Fitting a minibinder to primosomal replication protein N

The site on primosomal replication protein N, from Pseudomonadota, poses a mixed chemical problem. Its strands and loops present small nonpolar side chains alongside hydroxyls, exposed backbone and arginines, so a binder must cover greasy surface without stranding polar groups.

Target sequence: MNCITLSGKLVERKALRYTPAGVAVSEGWLQHSSSQIESGVERLVEVEIAVVALGENARWLQAAPLGGAVKLTGFLAAKSRNSKAPVLHVNTLEFLEGNENGSILQEEG

Starting binder, a helical protein of 76 residues: SSEDEEFIEENKQVMKFFFRLYKEGKMTIEELAADLPDIMGGDFTEEIKYYMAEFMLENGISKEAAEEFLRIMLAQ

Predicted complex (target, then binder):
Amino acid sequence: MNCITLSGKLVERKALRYTPAGVAVSEGWLQHSSSQIESGVERLVEVEIAVVALGENARWLQAAPLGGAVKLTGFLAAKSRNSKAPVLHVNTLEFLEGNENGSILQEEG
Amino acid sequence: SSEDEEFIEENKQVMKFFFRLYKEGKMTIEELAADLPDIMGGDFTEEIKYYMAEFMLENGISKEAAEEFLRIMLAQ
Repeated sequence: MNCITLSGKLVERKALRYTPAGVAVSEGWLQHSSSQIESGVERLVEVEIAVVALGENARWLQAAPLGGAVKLTGFLAAKSRNSKAPVLHVNTLEFLEGNENGSILQEEG
Repeated sequence: SSEDEEFIEENKQVMKFFFRLYKEGKMTIEELAADLPDIMGGDFTEEIKYYMAEFMLENGISKEAAEEFLRIMLAQ
């Protein structure tokens, strides 16, 4: 099982690009902050993780306002065969703040 | 190797996404062989290329198409 749900703010985003076959690709960074209970003790957690979205999800990630809150589901994979840096591959995206048209535009994969 | 097997496992969902585009007629085998390295970070071992072709068969892609994919990948 490799299924991640993570919310945060989209703090950085590369320009939309396309694969050789023309599949849209959006890459960015999600900044997550939360308060967690670990072994009975409260801990503040702040972490930033690379995210990537393909196809329809790429268009939605590009439409998200920078600094806006989103909730992502997806899976973790290594950046490449030779790098263990994790990348969150987006399966679903939900806008959490503001006056977005997001809920009807989000589709489960 | 176990590292190659783990890499394939991590990328099965992304491979299935592209396999679906192929099966829907939206992508050729040549395009599939270009897009998967682009998304998965490239630099594949021969073992990874063979595992990918095997996974195509498991996902309902014909033996002929999987063999063509493998030929293209091994020529890279």

All structures and binding outcomes here are computed, and none is measured. Every replacement is in the binder. Each mutant is made from and compared with the working design, the best so far, and is set aside unless it improves on it.

The first mutant, p.Gln13Asn, shortens a helix 1 residue that rests against target Phe75. Predicted binding weakens relative to the working design. The model cannot place this mutant reliably, so reduced reach toward Phe75 is only a possible cause.

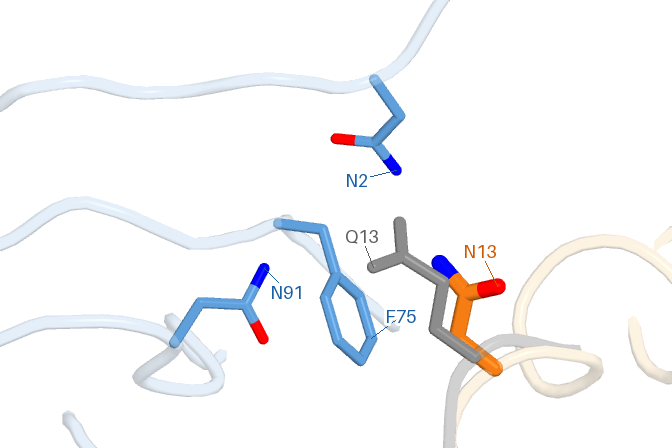
Position 13 under p.Gln13Asn near target Asn2, Phe75 and Asn91, with the old side chain gray, the new one orange and target residues blue. Dashes in these pictures mark polar contacts in a single prediction; some don't hold up in repeat predictions, and the text doesn't count them.

The next combines p.Phe18Leu, p.Asp35Tyr and p.Asp43Asn. Phe18 covers target Val23 and Leu54, Asp35 hydrogen-bonds to target Thr19 and the Ala21 backbone, and Asp43 hydrogen-bonds to target Asn82. The set is predicted to be strongly affinity-reducing. No dependable complex emerges, and the replacements cannot be judged separately.

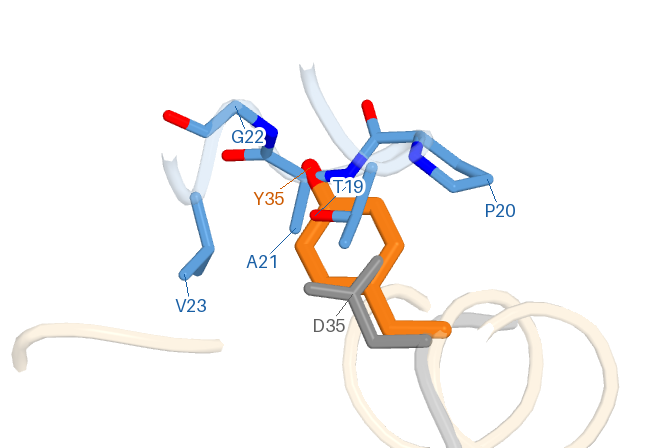
p.Asp35Tyr, overlaid on the earlier pose, near target Thr19, Ala21 and Val23.

In p.Asp38Gln, the original helix 2 aspartate forms a salt bridge with target Arg17 and touches Thr19 and Pro20. The replacement is expected to lower affinity. The binding geometry becomes uncertain, plausibly because a neutral amide cannot supply the arginine's countercharge.

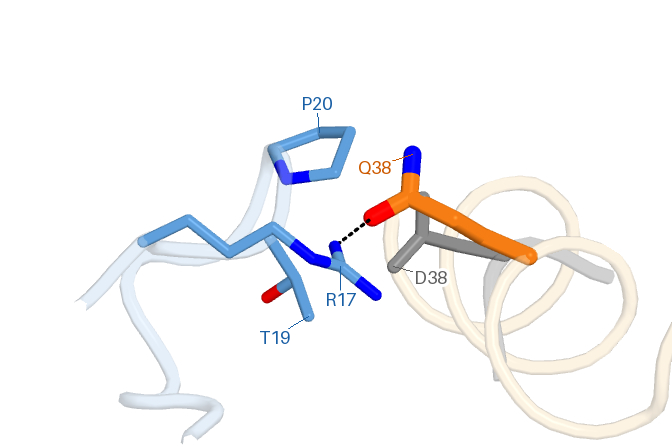
p.Asp38Gln near target Arg17, Thr19 and Pro20.

With p.Asp35His, the residue that hydrogen-bonds to target Thr19 and Ala21 changes alone. Modelled binding is much worse, with no trustworthy placement. A small carboxylate accepts hydrogen bonds well from hydroxyls and backbone amides, and a bulkier ring probably cannot reproduce that fit.

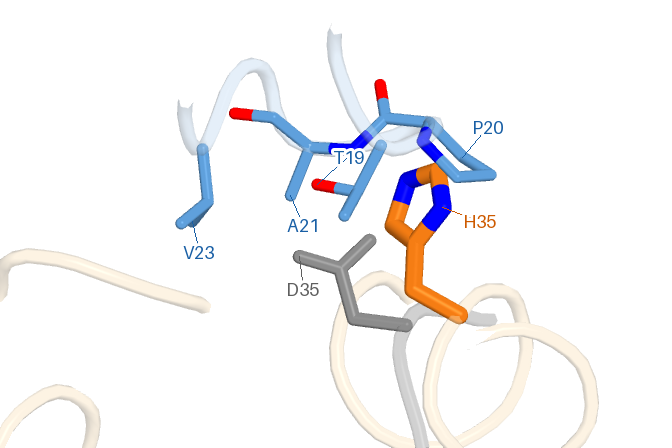
p.Asp35His, overlaid on the earlier pose, near target Thr19, Pro20 and Ala21.

The replacement p.Ile39Ser concerns a helix 2 side chain nestled against target Thr19, Val25 and Leu54. Predicted binding is weakened. The mutant finds no convincing arrangement; small, polar serine likely leaves this largely nonpolar patch poorly covered.

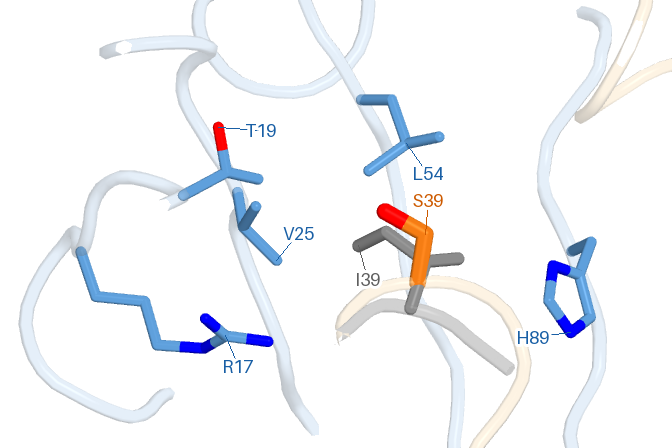
p.Ile39Ser near target Thr19, Val25 and Leu54.

Another mutant joins p.Gln13Leu, p.Val14Tyr and p.Glu54Arg. Gln13 meets target Phe75, Val14 grazes target Leu54 and Phe75, and the binder's Glu54, in helix 3, has no lasting partner. The model classes the combination as sharply affinity-reducing. Its placement is unreliable; crowding by tyrosine is conceivable, but nothing isolates it.

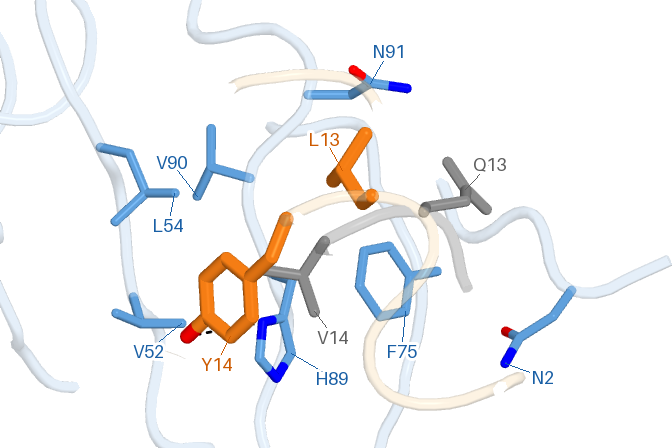
p.Gln13Leu and p.Val14Tyr near target Leu54, Phe75 and His89.

Next come p.Phe7Leu, p.Gln13Leu and p.Met27Ser together. Phe7 lies against target Ser80 and Arg81, Gln13 against Phe75, and the loop residue Met27 brushes target Ala21 and Val23. These are expected to lower affinity. Without a credible complex, the cause remains unassigned.

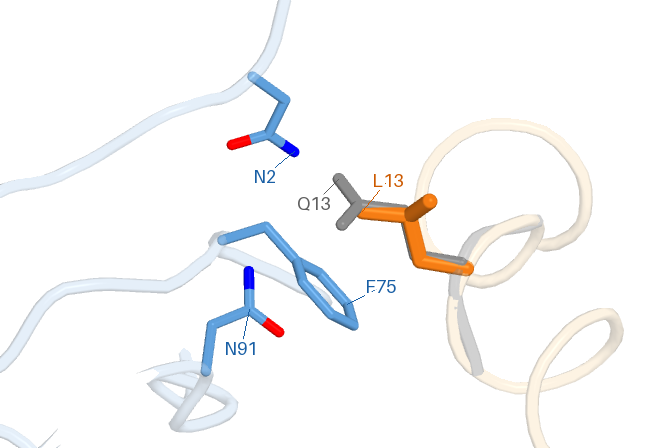
p.Gln13Leu near target Asn2, Phe75 and Asn91.

In p.Glu31Leu, the outgoing helix 2 glutamate touches target Ala21. Modelled binding is better, and this mutant becomes the working design. Leu31 covers both Pro20 and Ala21, nonpolar loop residues that probably suit a hydrocarbon better than a charge. Elsewhere, binder Val14 gains target Phe75 and His89, binder Phe17 gains Val23, and binder Asp38 loses Thr19.

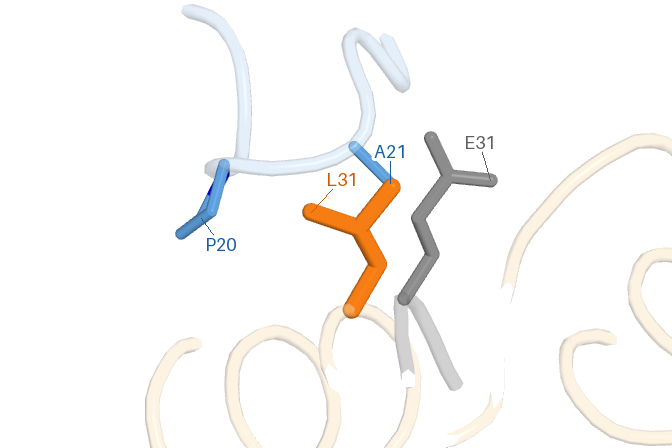
p.Glu31Leu near target Pro20 and Ala21.

The replacement p.Glu10Gln neutralizes a helix 1 residue that touches target Ala77 and hydrogen-bonds to the Ala78 backbone. Predicted binding is essentially unchanged, so Glu10 stays. Glutamine preserves both interactions and adds contact with Ala78, suggesting that hydrogen bonding matters more here than charge.

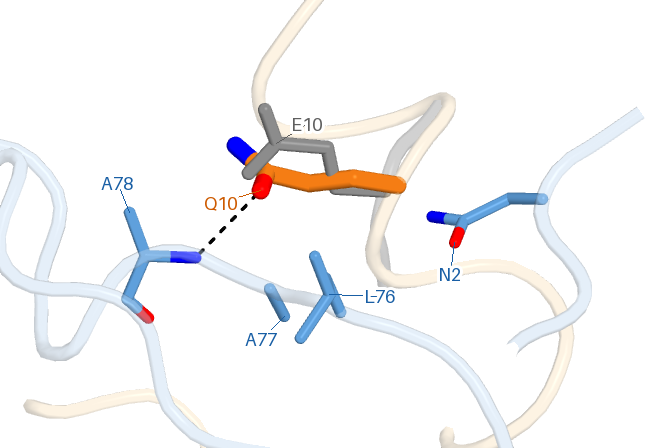
p.Glu10Gln near target Leu76, Ala77 and Ala78.

Next door, p.Asn11His replaces a residue that only skims target Ala77. It is predicted to be strongly affinity-enhancing and joins the working design. His11 sits against Ala77 and Ala78 and hydrogen-bonds to the Ala78 backbone, although binder Val14 loses Phe75 and His89. The ring likely helps by offering a flat face and a polar nitrogen together.

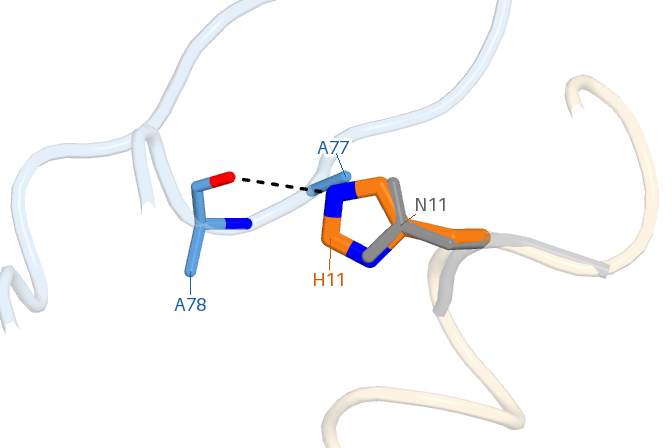
p.Asn11His near target Ala77 and Ala78.

The following mutant carries p.Ile8Met, p.Gln13Pro and p.Pro37Ile. Of the original residues, only Gln13 steadily contacts the target, at Phe75. The combination is expected to raise affinity, and all three are carried forward. Pro13 still meets Phe75, while Met8 and Ile37 have no steady partners. Binder Asp43 gains hydrogen bonds to target Ser80 and the Arg81 backbone. A subtle repositioning of the helices could be responsible, but no single replacement can take credit.

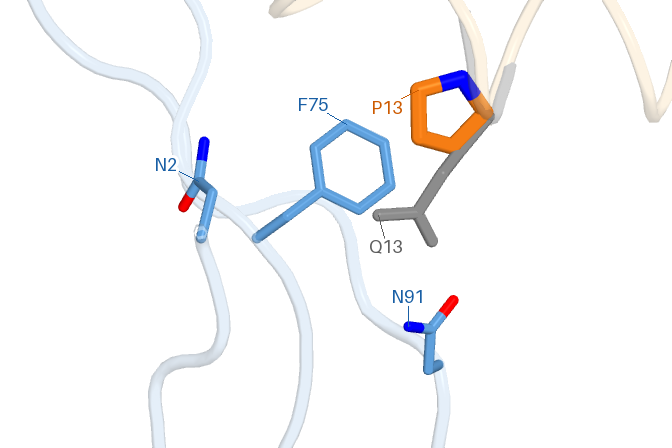
p.Gln13Pro near target Asn2, Phe75 and Asn91.

With p.His11Arg, the ring against target Ala77 and Ala78 gives way to a long, charged chain. Computed binding is much worse. Arg11 keeps the backbone hydrogen bond but loses the close fit, so that bond alone seems insufficient. Binder Val14 regains Phe75, but binder Glu3 loses its salt bridge to target Arg81, and Asp43 lets go of Ser80.

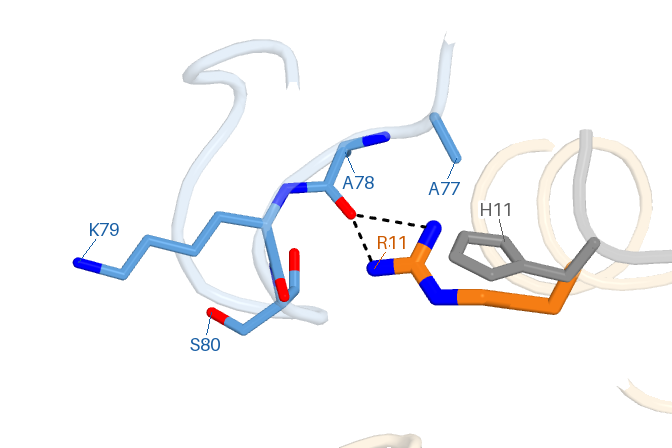
p.His11Arg near target Ala77, Ala78, Lys79 and Ser80.

Another mutant combines p.Phe7Trp, p.Asp38Phe and p.Asp43Tyr. Phe7 and Asp43 engage the target loop around Arg81, while Asp38 pairs with target Arg17. Predicted binding weakens greatly, and the complex is poorly defined. Lost carboxylates and added bulk are both plausible causes.

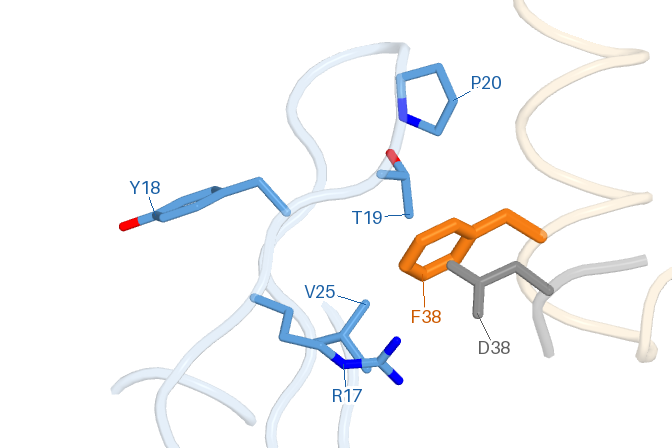
p.Asp38Phe near target Arg17, Thr19 and Pro20.

The replacement p.Phe17Tyr adds a hydroxyl to a helix 1 ring touching target Val23 and Leu54. It is predicted to be roughly affinity-neutral, and Phe17 stays. Tyrosine keeps Leu54 but loses Val23, and binder Asp43 fits less closely against target Ser80. The retained ring apparently does enough.

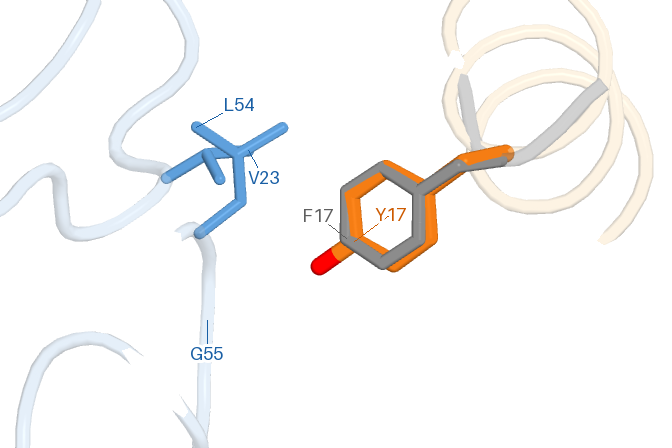
p.Phe17Tyr near target Val23, Leu54 and Gly55.

In p.Asp4Ala, the original helix 1 aspartate forms a salt bridge with target Arg81. The replacement is expected to lower affinity substantially. Alanine makes no steady contact, and binder Glu3 also loses its bridge. Binder Asp43 picks up a bridge to Arg81 while releasing Ser80, which apparently cannot compensate for detaching this end of the helix.

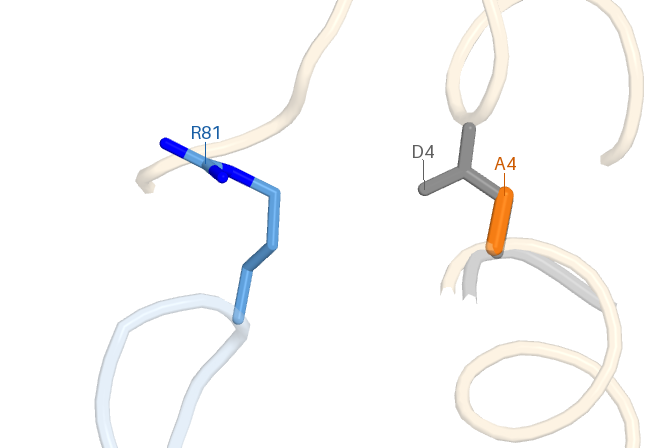
p.Asp4Ala near target Arg81.

With p.Phe7Glu, an acid replaces the ring lying against target Ser80 and Arg81. Modelled binding is much worse. Glu7 does form a salt bridge with Arg81, but binder Glu3 loses its own, and His11 loses its Ala77 contact and Ala78 hydrogen bond. The ring probably supplies a supporting surface that another charge cannot.

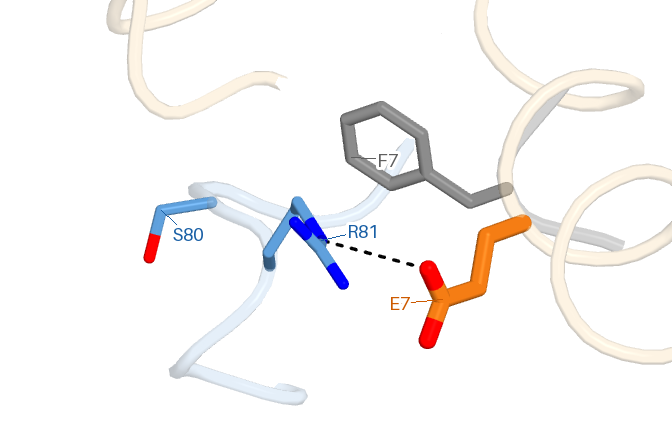
p.Phe7Glu near target Ser80 and Arg81.

The replacement p.Asp35Phe revisits the hydrogen-bonding partner of target Thr19 and Ala21. Predicted binding weakens greatly, with no reliable geometry. Phenylalanine cannot make those bonds, and together with the histidine and tyrosine-containing mutants it suggests that this spot disfavors rings.

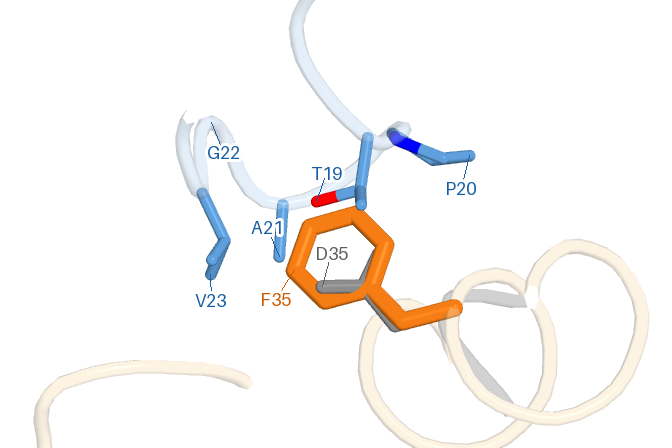
p.Asp35Phe, overlaid on the earlier pose, near target Thr19, Ala21 and Val23.

A further mutant combines p.Phe7Tyr, p.Asp38Asn and p.Ile39Arg. The original residues meet target Ser80 and Arg81, Arg17 and Pro20, and the patch around Val25, respectively. The set is predicted to be strongly affinity-reducing and cannot be placed with confidence. Removing Arg17's countercharge and putting a charge on nonpolar surface could both contribute.

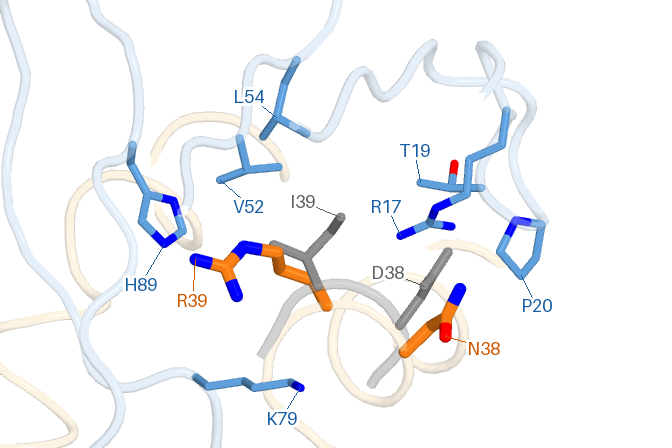
p.Ile39Arg and p.Asp38Asn, overlaid on the earlier pose, near target Arg17, Thr19 and Leu54.

In p.Leu31Ile, the leucine covering target Pro20 and Ala21 becomes its isomer. This is expected to lower affinity. Isoleucine touches the same residues, so the contacts do not explain the loss; its branching nearer the backbone may suit the helix less well.

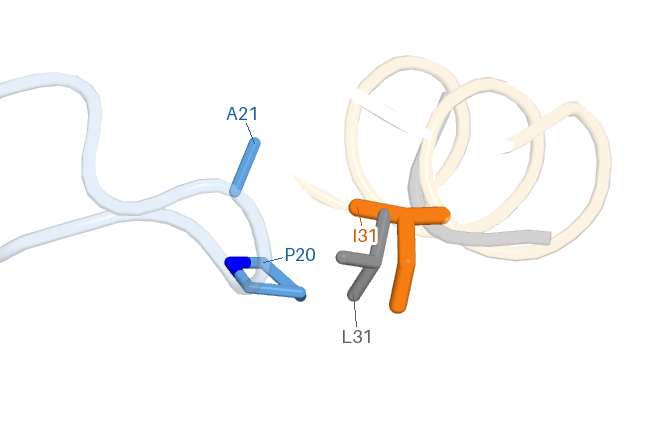
p.Leu31Ile near target Pro20 and Ala21.

The best design overall carries p.Ile8Met, p.Asn11His, p.Gln13Pro, p.Glu31Leu and p.Pro37Ile. It is predicted to bind far better than the start, with a confidently modelled interface.

Final sequence: SSEDEEFMEEHKPVMKFFFRLYKEGKMTIELLAADLIDIMGGDFTEEIKYYMAEFMLENGISKEAAEEFLRIMLAQ

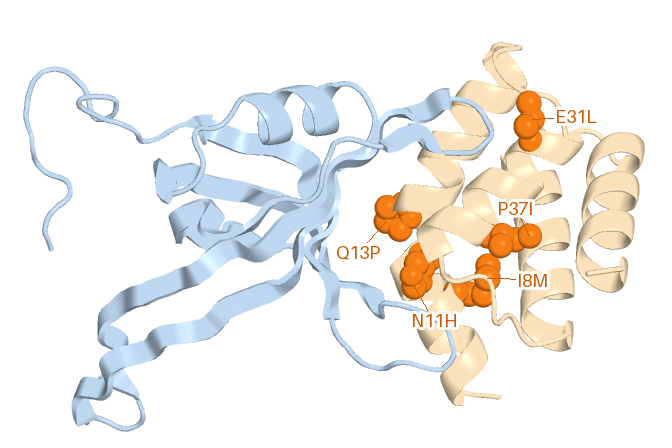
The final complex, with the target pale blue, the binder pale orange and side chains that differ from the start as orange spheres.

The predictions favor acids facing the target's arginines: binder Asp4, accompanied by Glu3, at Arg81, and binder Asp38 at Arg17. They favor compact Asp35 for hydrogen bonding to target Thr19 and Ala21. Binder Asp43 also bonds to the target's Ser80 to Asn82 loop, though it is never changed alone. At target Ala77 and Ala78, histidine is preferred at binder position 11, while position 10 accepts glutamate or glutamine.

For surface coverage, the predictions favor binder Phe7 against target Ser80 and Arg81, Leu31 over Pro20 and Ala21, and nonpolar Ile39 against Val25 and Leu54. Binder position 17 accepts phenylalanine or tyrosine beside Phe18 at target Leu54, and Pro13 at target Phe75 has support only in combination. The choices they disfavor are rings at binder position 35, neutral residues at 4 or 38, glutamate at 7, arginine at 11, asparagine at 13, isoleucine in place of leucine at 31, and a small polar residue at 39.